User: The target is a polymer-forming cytoskeletal protein from Shewanella, possibly just one domain of it, and the binder is a 65-residue minibinder.

Target sequence: MFSAKQSNRNLSFIAQSCQVTGKLSFSGDMLIAGTVEGDLITDGNIVIEVGGSVTGNIYAKDVTVSGKVCGEAHCHKIIITHTGYFEGDIRSDKMEVAQDGQFLGQRHLPQEKPIENDKVVSL

Starting binder: STTPINFIFGGRLYIVTLDEDGEVVIETPEVSEALRREMIRQLRRVLRRFFPGIPRFRFRFRRRQ

Predicted starting complex, target first:
Amino acid sequence: MFSAKQSNRNLSFIAQSCQVTGKLSFSGDMLIAGTVEGDLITDGNIVIEVGGSVTGNIYAKDVTVSGKVCGEAHCHKIIITHTGYFEGDIRSDKMEVAQDGQFLGQRHLPQEKPIENDKVVSL
Amino acid sequence: STTPINFIFGGRLYIVTLDEDGEVVIETPEVSEALRREMIRQLRRVLRRFFPGIPRFRFRFRRRQ
């Protein structure tokens, strides 16, 4: 049975006042109520709650920012909610910024496969 | 059936399980009463958000092997 959004394998919760440095790699959904400095990697969705903070790189399917993120997000969809703050670069297929949500930086579409330097598709 | 939850709290990882009736089991070595209360407070908030169909949660601590 396939459903990436409905068949998340685990739920991981980084509690309030918890401070984590390094690389967090879990399967399934993550809820960040504490502080993470480093990388967050999952095949599921990530929610950064009000009061939660991430500095570094986020790799996920969908990302919801209600707290603070400084760095990069690589995902399918990102939502910055009315309490959310994102500063840095976003690479996503879809992006929503709610009223009062803050985004400071640049948004990019996911990179297509590059054409090699020594090749030209048309002469 | 039960749902496993990775609970990162106080710099440690706790394995938590939730069954369909709202029973929450936390496997941990000995922890203080104050720490248990805070773990319950944070878990209840998250569980209400992710499992709104369960009206009540009951928390039980079980000694880790």
């Amino acid at each position: 049975m396939f459903s990436a959004k409905q068949s998340n394998r685990n739920l991981s919760f980084i509690a309030q006042s918890c401070q984590v440095t390094g690389k967090l790699s879990f399967s399934g959904d993550m809820l960040i109520a504490g502080t993470v400095e480093g990388d967050l990697i999952t095949d599921g969705n990530i929610v950064i709650e009000v009061g939660g903070s991430v500095t570094g790189n986020i790799y996920a399917k969908d990302v919801t920012v209600s707290g603070k993120v400084c760095g990069e997000a690589h995902c399918h969809k990102i939502i910055i909610t009315h309490t959310g703050y994102f500063e840095g670069d976003i690479r996503s297929d879809k992006m929503e910024v709610a009223q009062d949500g803050q985004f400071l930086g640049q948004r990019h579409l996911p990179q297509e496969k590059p054409i090699e330097n020594d090749k030209v598709v048309s002469l | 059936s039960t749902t496993p939850i990775n609970f990162i709290f106080g710099g440690r990882l706790y394995i938590v399980t939730l069954d369909e009736d709202g029973e929450v089991v936390i496997e941990t070595p000995e922890v203080s009463e104050a720490l248990r209360r805070e773990m319950i407070r944070q878990l209840r908030r998250v569980l209400r958000r992710f499992f709104p169909g369960i009206p009540r949660f009951r928390f039980r601590f079980r000694r880790r092997q």

What does the site look like?

Expert: It consists mostly of strands near the target's N-terminus. The binder's first strand pairs with the backbone of target L11, F13 and A15, while its helix covers target F13 and L31 and reaches Q16 and E49. All structures and outcomes here are computed, so experiments might show something different.

User: Taking the starting binder as the reference, what is the expected binding outcome of V46Y?

Expert: Probably diminished binding. This helix position rests against target F13 and L31 as either valine or tyrosine. The larger, polar-tipped ring reaches nothing new and may fit less comfortably.

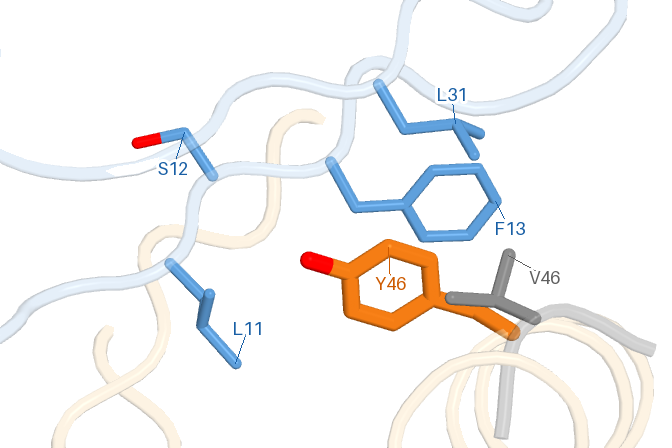
Binder V46Y near target L11, F13 and L31, with the old side chain gray, the new one orange and target residues blue. In every panel, a dashed line is a polar contact in that particular model; the text goes by what most predictions agree on, which may be fewer bonds.

User: Would a candidate with I5F and R41V bind better or worse than the reference?

Expert: Far worse, by prediction. In the reference, strand residue I5 touches target L11 and helix residue R41 hydrogen-bonds to target Q16. The candidate has no reliable placement, and either mutation could be responsible.

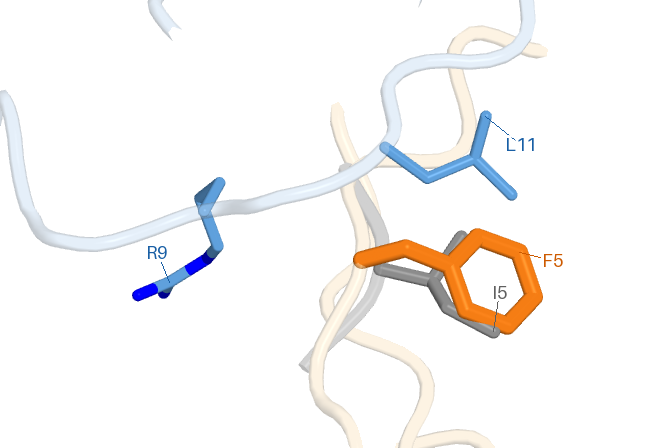
Binder I5F with target R9 and L11.

User: Is binding better after V46K?

Expert: No, it's predicted to be far worse, with no dependable bound arrangement. Lysine would put a charge where valine meets target F13 and L31, a likely penalty on a hydrophobic surface.

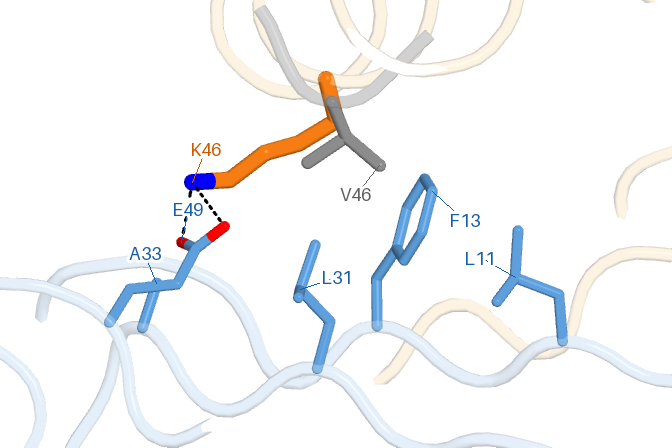
Binder V46K with target F13, L31 and E49.

User: What is the expected outcome of R41E?

Expert: Probably weaker binding. Arginine hydrogen-bonds to target Q16, whereas the shorter, oppositely charged glutamate finds no lasting partner. That lost bond may explain the decline.

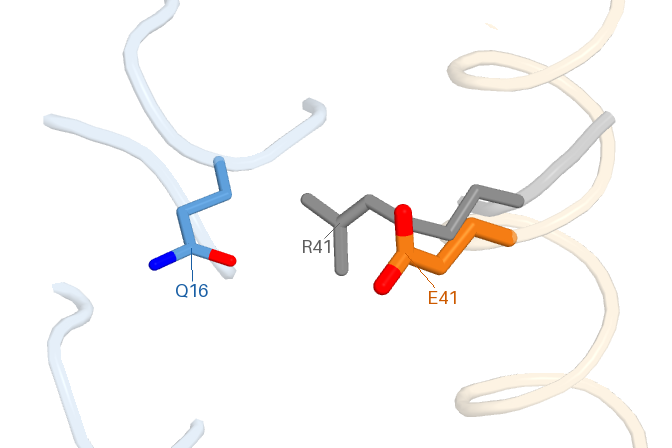
Binder R41E with target Q16.

User: Would the N6P variant bind better or worse?

Expert: Far worse than the reference in the prediction, and its position on the target becomes uncertain. Binder N6 pairs with the backbone of target L11 and F13 and hydrogen-bonds to S12. Proline lacks a backbone NH, so it probably breaks the strand pairing.

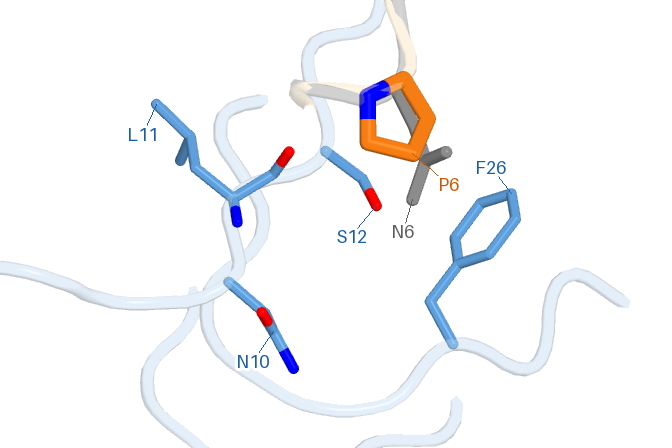
Binder N6P with target L11, S12 and F26.

User: Is binding better after F51T?

Expert: No, it's expected to be worse. Loop residue F51 only grazes target L11, and threonine makes no consistent contact, although binder F50 now reaches target D29. The ring may also support the binder's own fold.

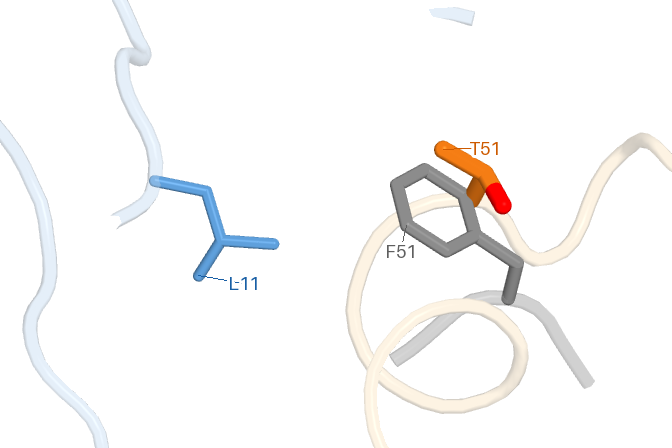
Binder F51T with target L11.

User: What should we expect from N6H?

Expert: Probably diminished binding. Histidine keeps asparagine's backbone pairing and its bond to target S12, and even adds contact with target F26. The contacts don't explain this decline.

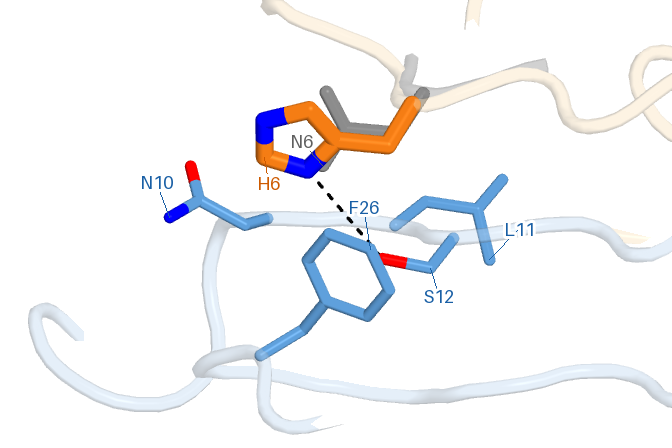
Binder N6H with target L11, S12 and F26.

User: Would N6Y with G10L bind better or worse?

Expert: The prediction is far worse, with no trustworthy pose. Tyrosine may crowd the place where N6 meets target S12. Binder G10 has no regular target contact, but its loop may need glycine's flexibility, so the blame can't be assigned.

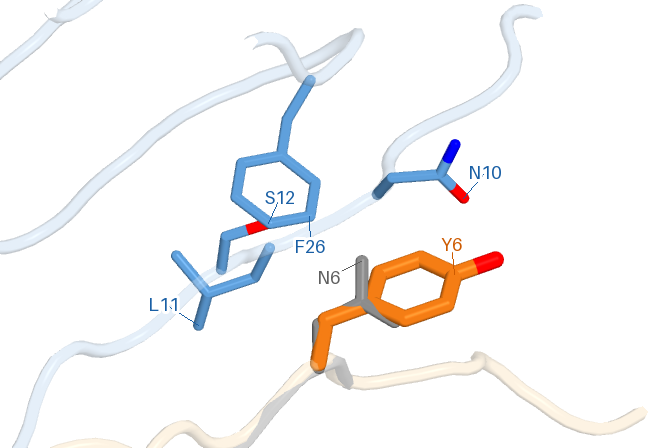
Binder N6Y with target L11, S12 and F26.

User: Is binding better after I8Y?

Expert: No, it's modelled as worse. This strand position keeps its backbone bonds to target F13 and A15 and its contact with I14, but trades target F26 for V20. Tyrosine's hydroxyl may be unwelcome among these nonpolar residues.

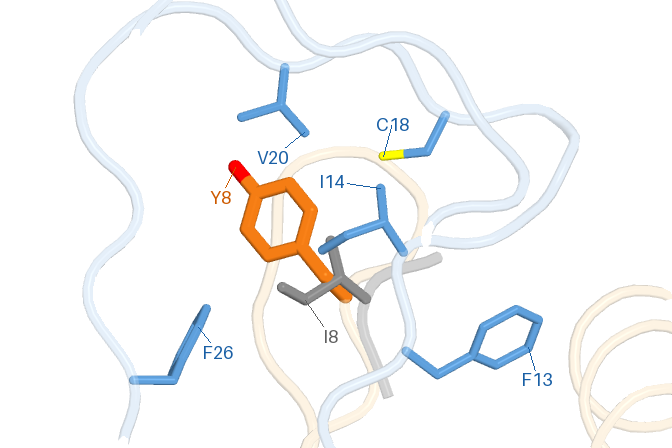
Binder I8Y with target I14, V20 and F26.

User: What is the expected outcome of I8F with R45L?

Expert: Probably improved binding, and this becomes the reference. Binder F8 keeps the backbone pairing and the contacts with target I14 and F26, adding packing against F13 and L24. On the helix, L45 gives up arginine's salt bridge to target E49 and just brushes Q16. Binder R49 also gains target L31, and F50 gains D29. A ring without a hydroxyl plausibly suits the patch around position 8, but neither mutation is tested alone.

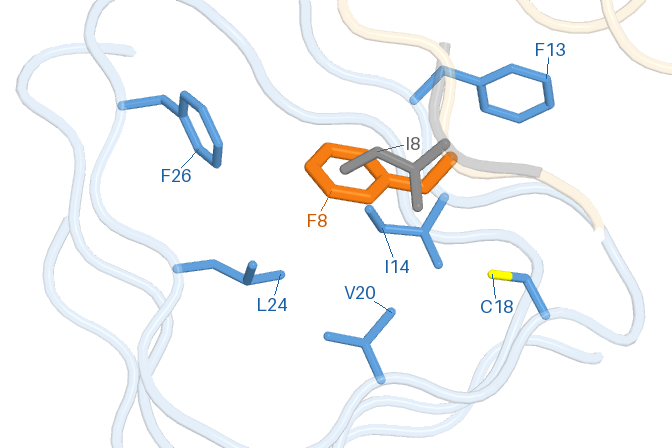
Binder I8F with target F13, I14, L24 and F26.

User: Would the R49F variant bind better or worse than that?

Expert: Better, according to the prediction, so it's carried forward. Phenylalanine loses arginine's salt bridge to target E49 but still lies against target L31 and V47, while binder L45 settles onto target F13 and Q16. Covering this nonpolar surface seems worth more than the charge pair.

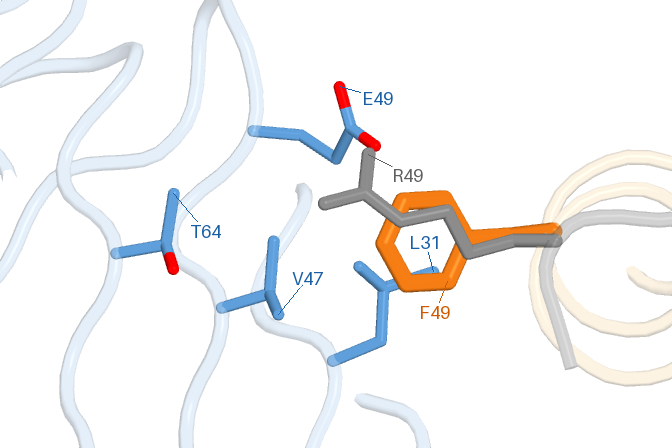
Binder R49F with target L31, V47 and E49.

User: Is binding better after P4N?

Expert: Yes, it's predicted to be far better, making this the new reference. Proline pairs only with target L11, while asparagine also bonds to the backbone of target R9. Binder T2 gains hydrogen bonds to target N8 and R9, and T3 leans on R9, though V46 loses touch with target L11. Restoring a backbone NH probably lets the strands pair over a longer stretch.

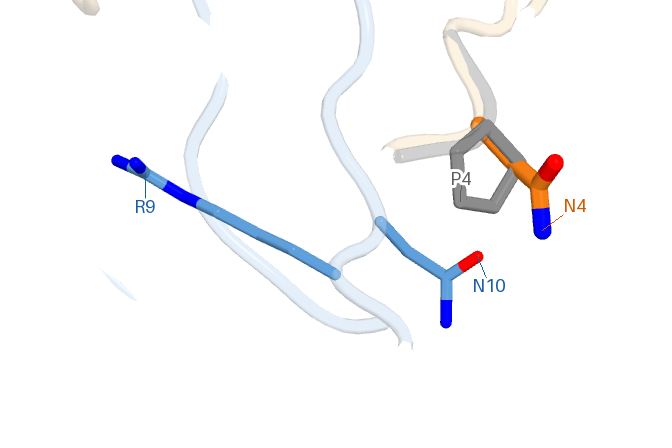
Binder P4N with target R9 and N10.

User: What is the expected outcome of F50V?

Expert: Probably much weaker binding. From the helix, phenylalanine spans target L11, D29 and L31, while valine reaches only L31. Binder T3 also loses target L11, Q42 a hydrogen bond to Q16, and F49 its contact with V47. The large ring appears to steady the wider interface.

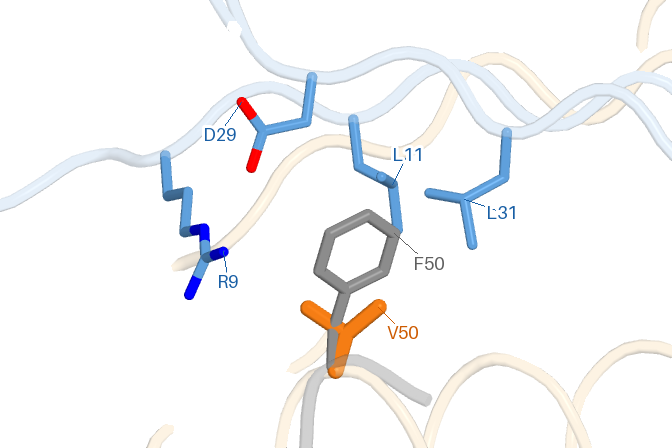
Binder F50V with target L11, D29 and L31.

User: Would T2I bind better or worse?

Expert: Neither; it's predicted to be about the same, so the reference stays. Isoleucine keeps threonine's backbone pairing with target R9 but loses the bonds to S7 and N8. Those bonds at the strand's tip seem to contribute little.

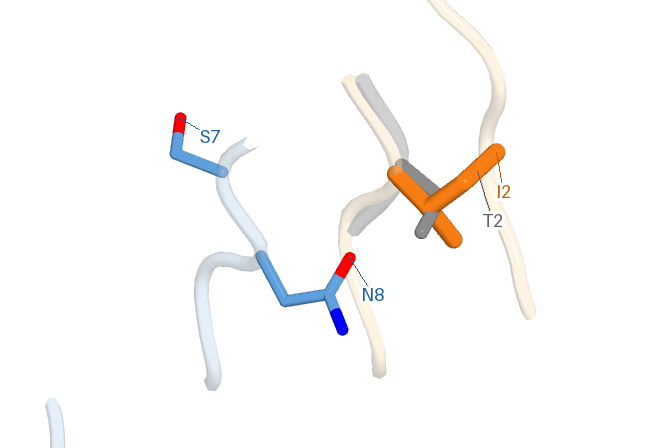
Binder T2I with target S7 and N8.

User: Is binding better after E20D?

Expert: Not better; it's expected to be unchanged. Neither acidic residue holds a contact with the target from this binder loop.

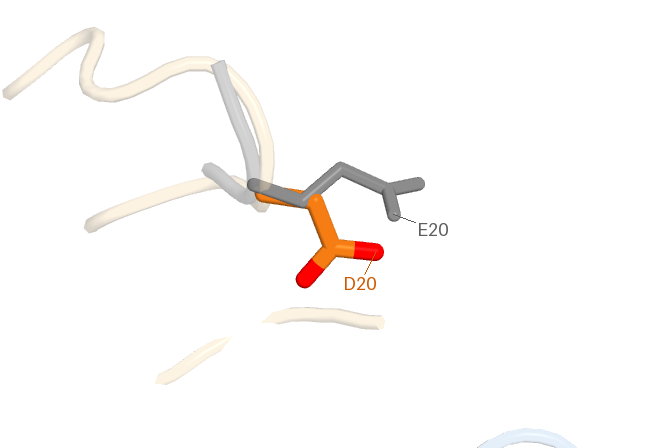
Binder E20D, with no target residue close enough to draw.

User: What outcome is expected for G10Q?

Expert: Probably unchanged binding. Glycine and glutamine both merely skim target C18, so this loop doesn't seem to require glycine after all.

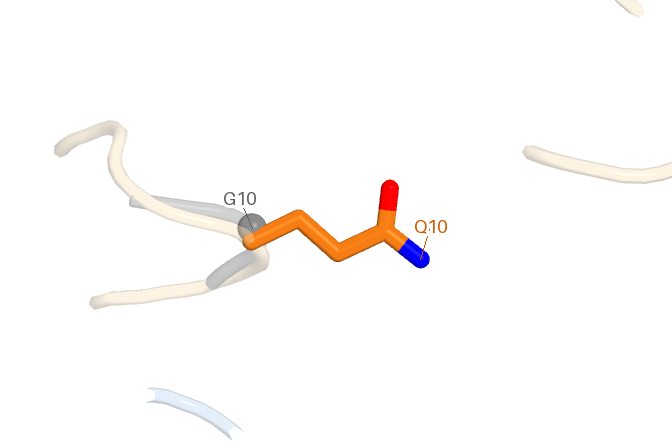
Binder G10Q, with no target residue near enough to show.

User: Would T2I and G10Q together bind better or worse?

Expert: Neither; the prediction again matches the reference closely. Binder I2 loses the bond to target N8, this time keeping backbone pairing with both S7 and R9. Position 10 remains at the fringe, by target C18.

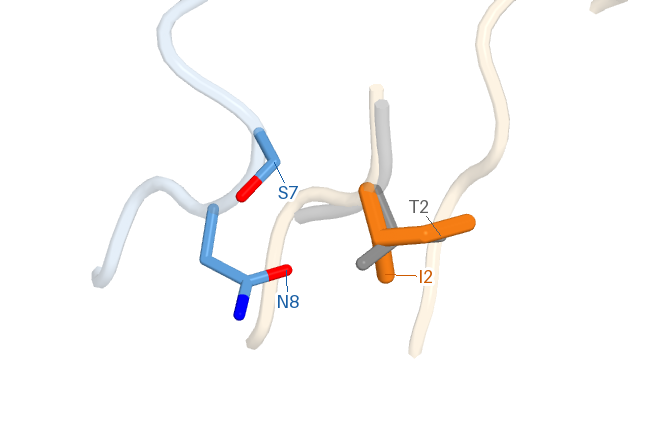
Binder T2I with target S7 and N8.

User: Is binding better after T2I with F50V?

Expert: No, it's computed to be far worse. Binder I2 pairs only with target R9, and V50 retains none of phenylalanine's contacts. Binder T3, Q42 and F49 suffer the same losses as with F50V alone. Since T2I alone changes little, F50V is the likely cause.

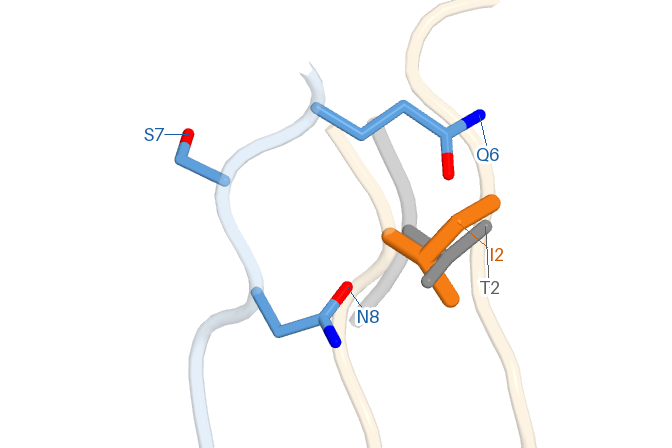
Binder T2I with target Q6, S7 and N8.

User: What is the expected outcome of V46A with F50V?

Expert: Probably diminished binding. Binder A46 keeps target F13 but loses L31, and V50 touches target F2 in place of L11, D29 and L31. Binder T3 and F51 both lose target L11, and Q42 loses a bond to Q16. Smaller side chains probably leave the hydrophobic face poorly covered, though the contacts don't explain why the drop is milder than with F50V alone.

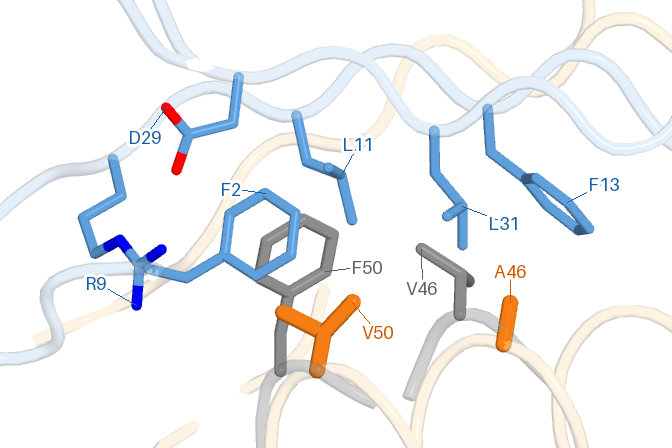
Binder V46A and F50V with target F2, L11, F13, D29 and L31.

User: Which design comes out best overall?

Expert: The one carrying P4N, I8F, R45L and R49F. It's predicted to bind far better than the starting binder, and its interface is modelled with confidence.

Final binder: STTNINFFFGGRLYIVTLDEDGEVVIETPEVSEALRREMIRQLRLVLRFFFPGIPRFRFRFRRRQ

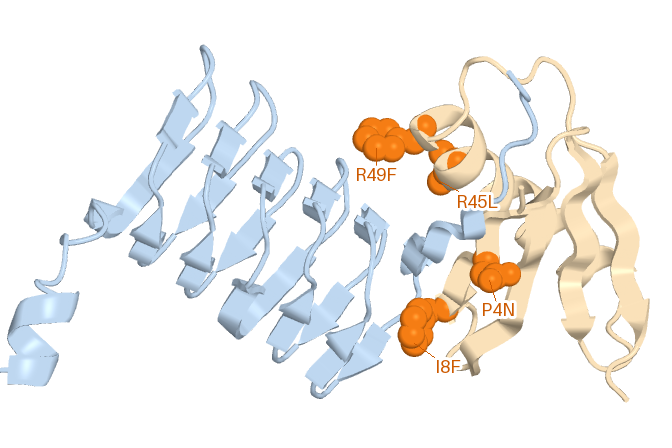
The final complex, with the target pale blue, the binder pale orange and the side chains that differ from the start as orange spheres.

User: So what does this target want from a binder?

Expert: The predictions favor a long strand, binder positions 2 to 8, paired with the target's backbone from S7 to A15. Proline is best avoided at 4 and 6, where asparagine does well, and histidine at 6 also falls short. At 8, the best design sets phenylalanine against target F13, I14, L24 and F26, whereas tyrosine fares poorly.

On the helix, the predictions favor nonpolar cover for target L11, F13, L31 and V47: compact valine at 46 and phenylalanine at 49 and 50, with another in the loop at 51. Leucine at 45 accompanies these, and the salt bridges to target E49 appear dispensable. Binder Q42 hydrogen-bonds to target Q16, and arginine is preferred to glutamate at 41. Positions 2, 10 and 20 tolerate T2I, G10Q and E20D. Avoid lysine or tyrosine at 46, and avoid shrinking the rings at 50 and 51.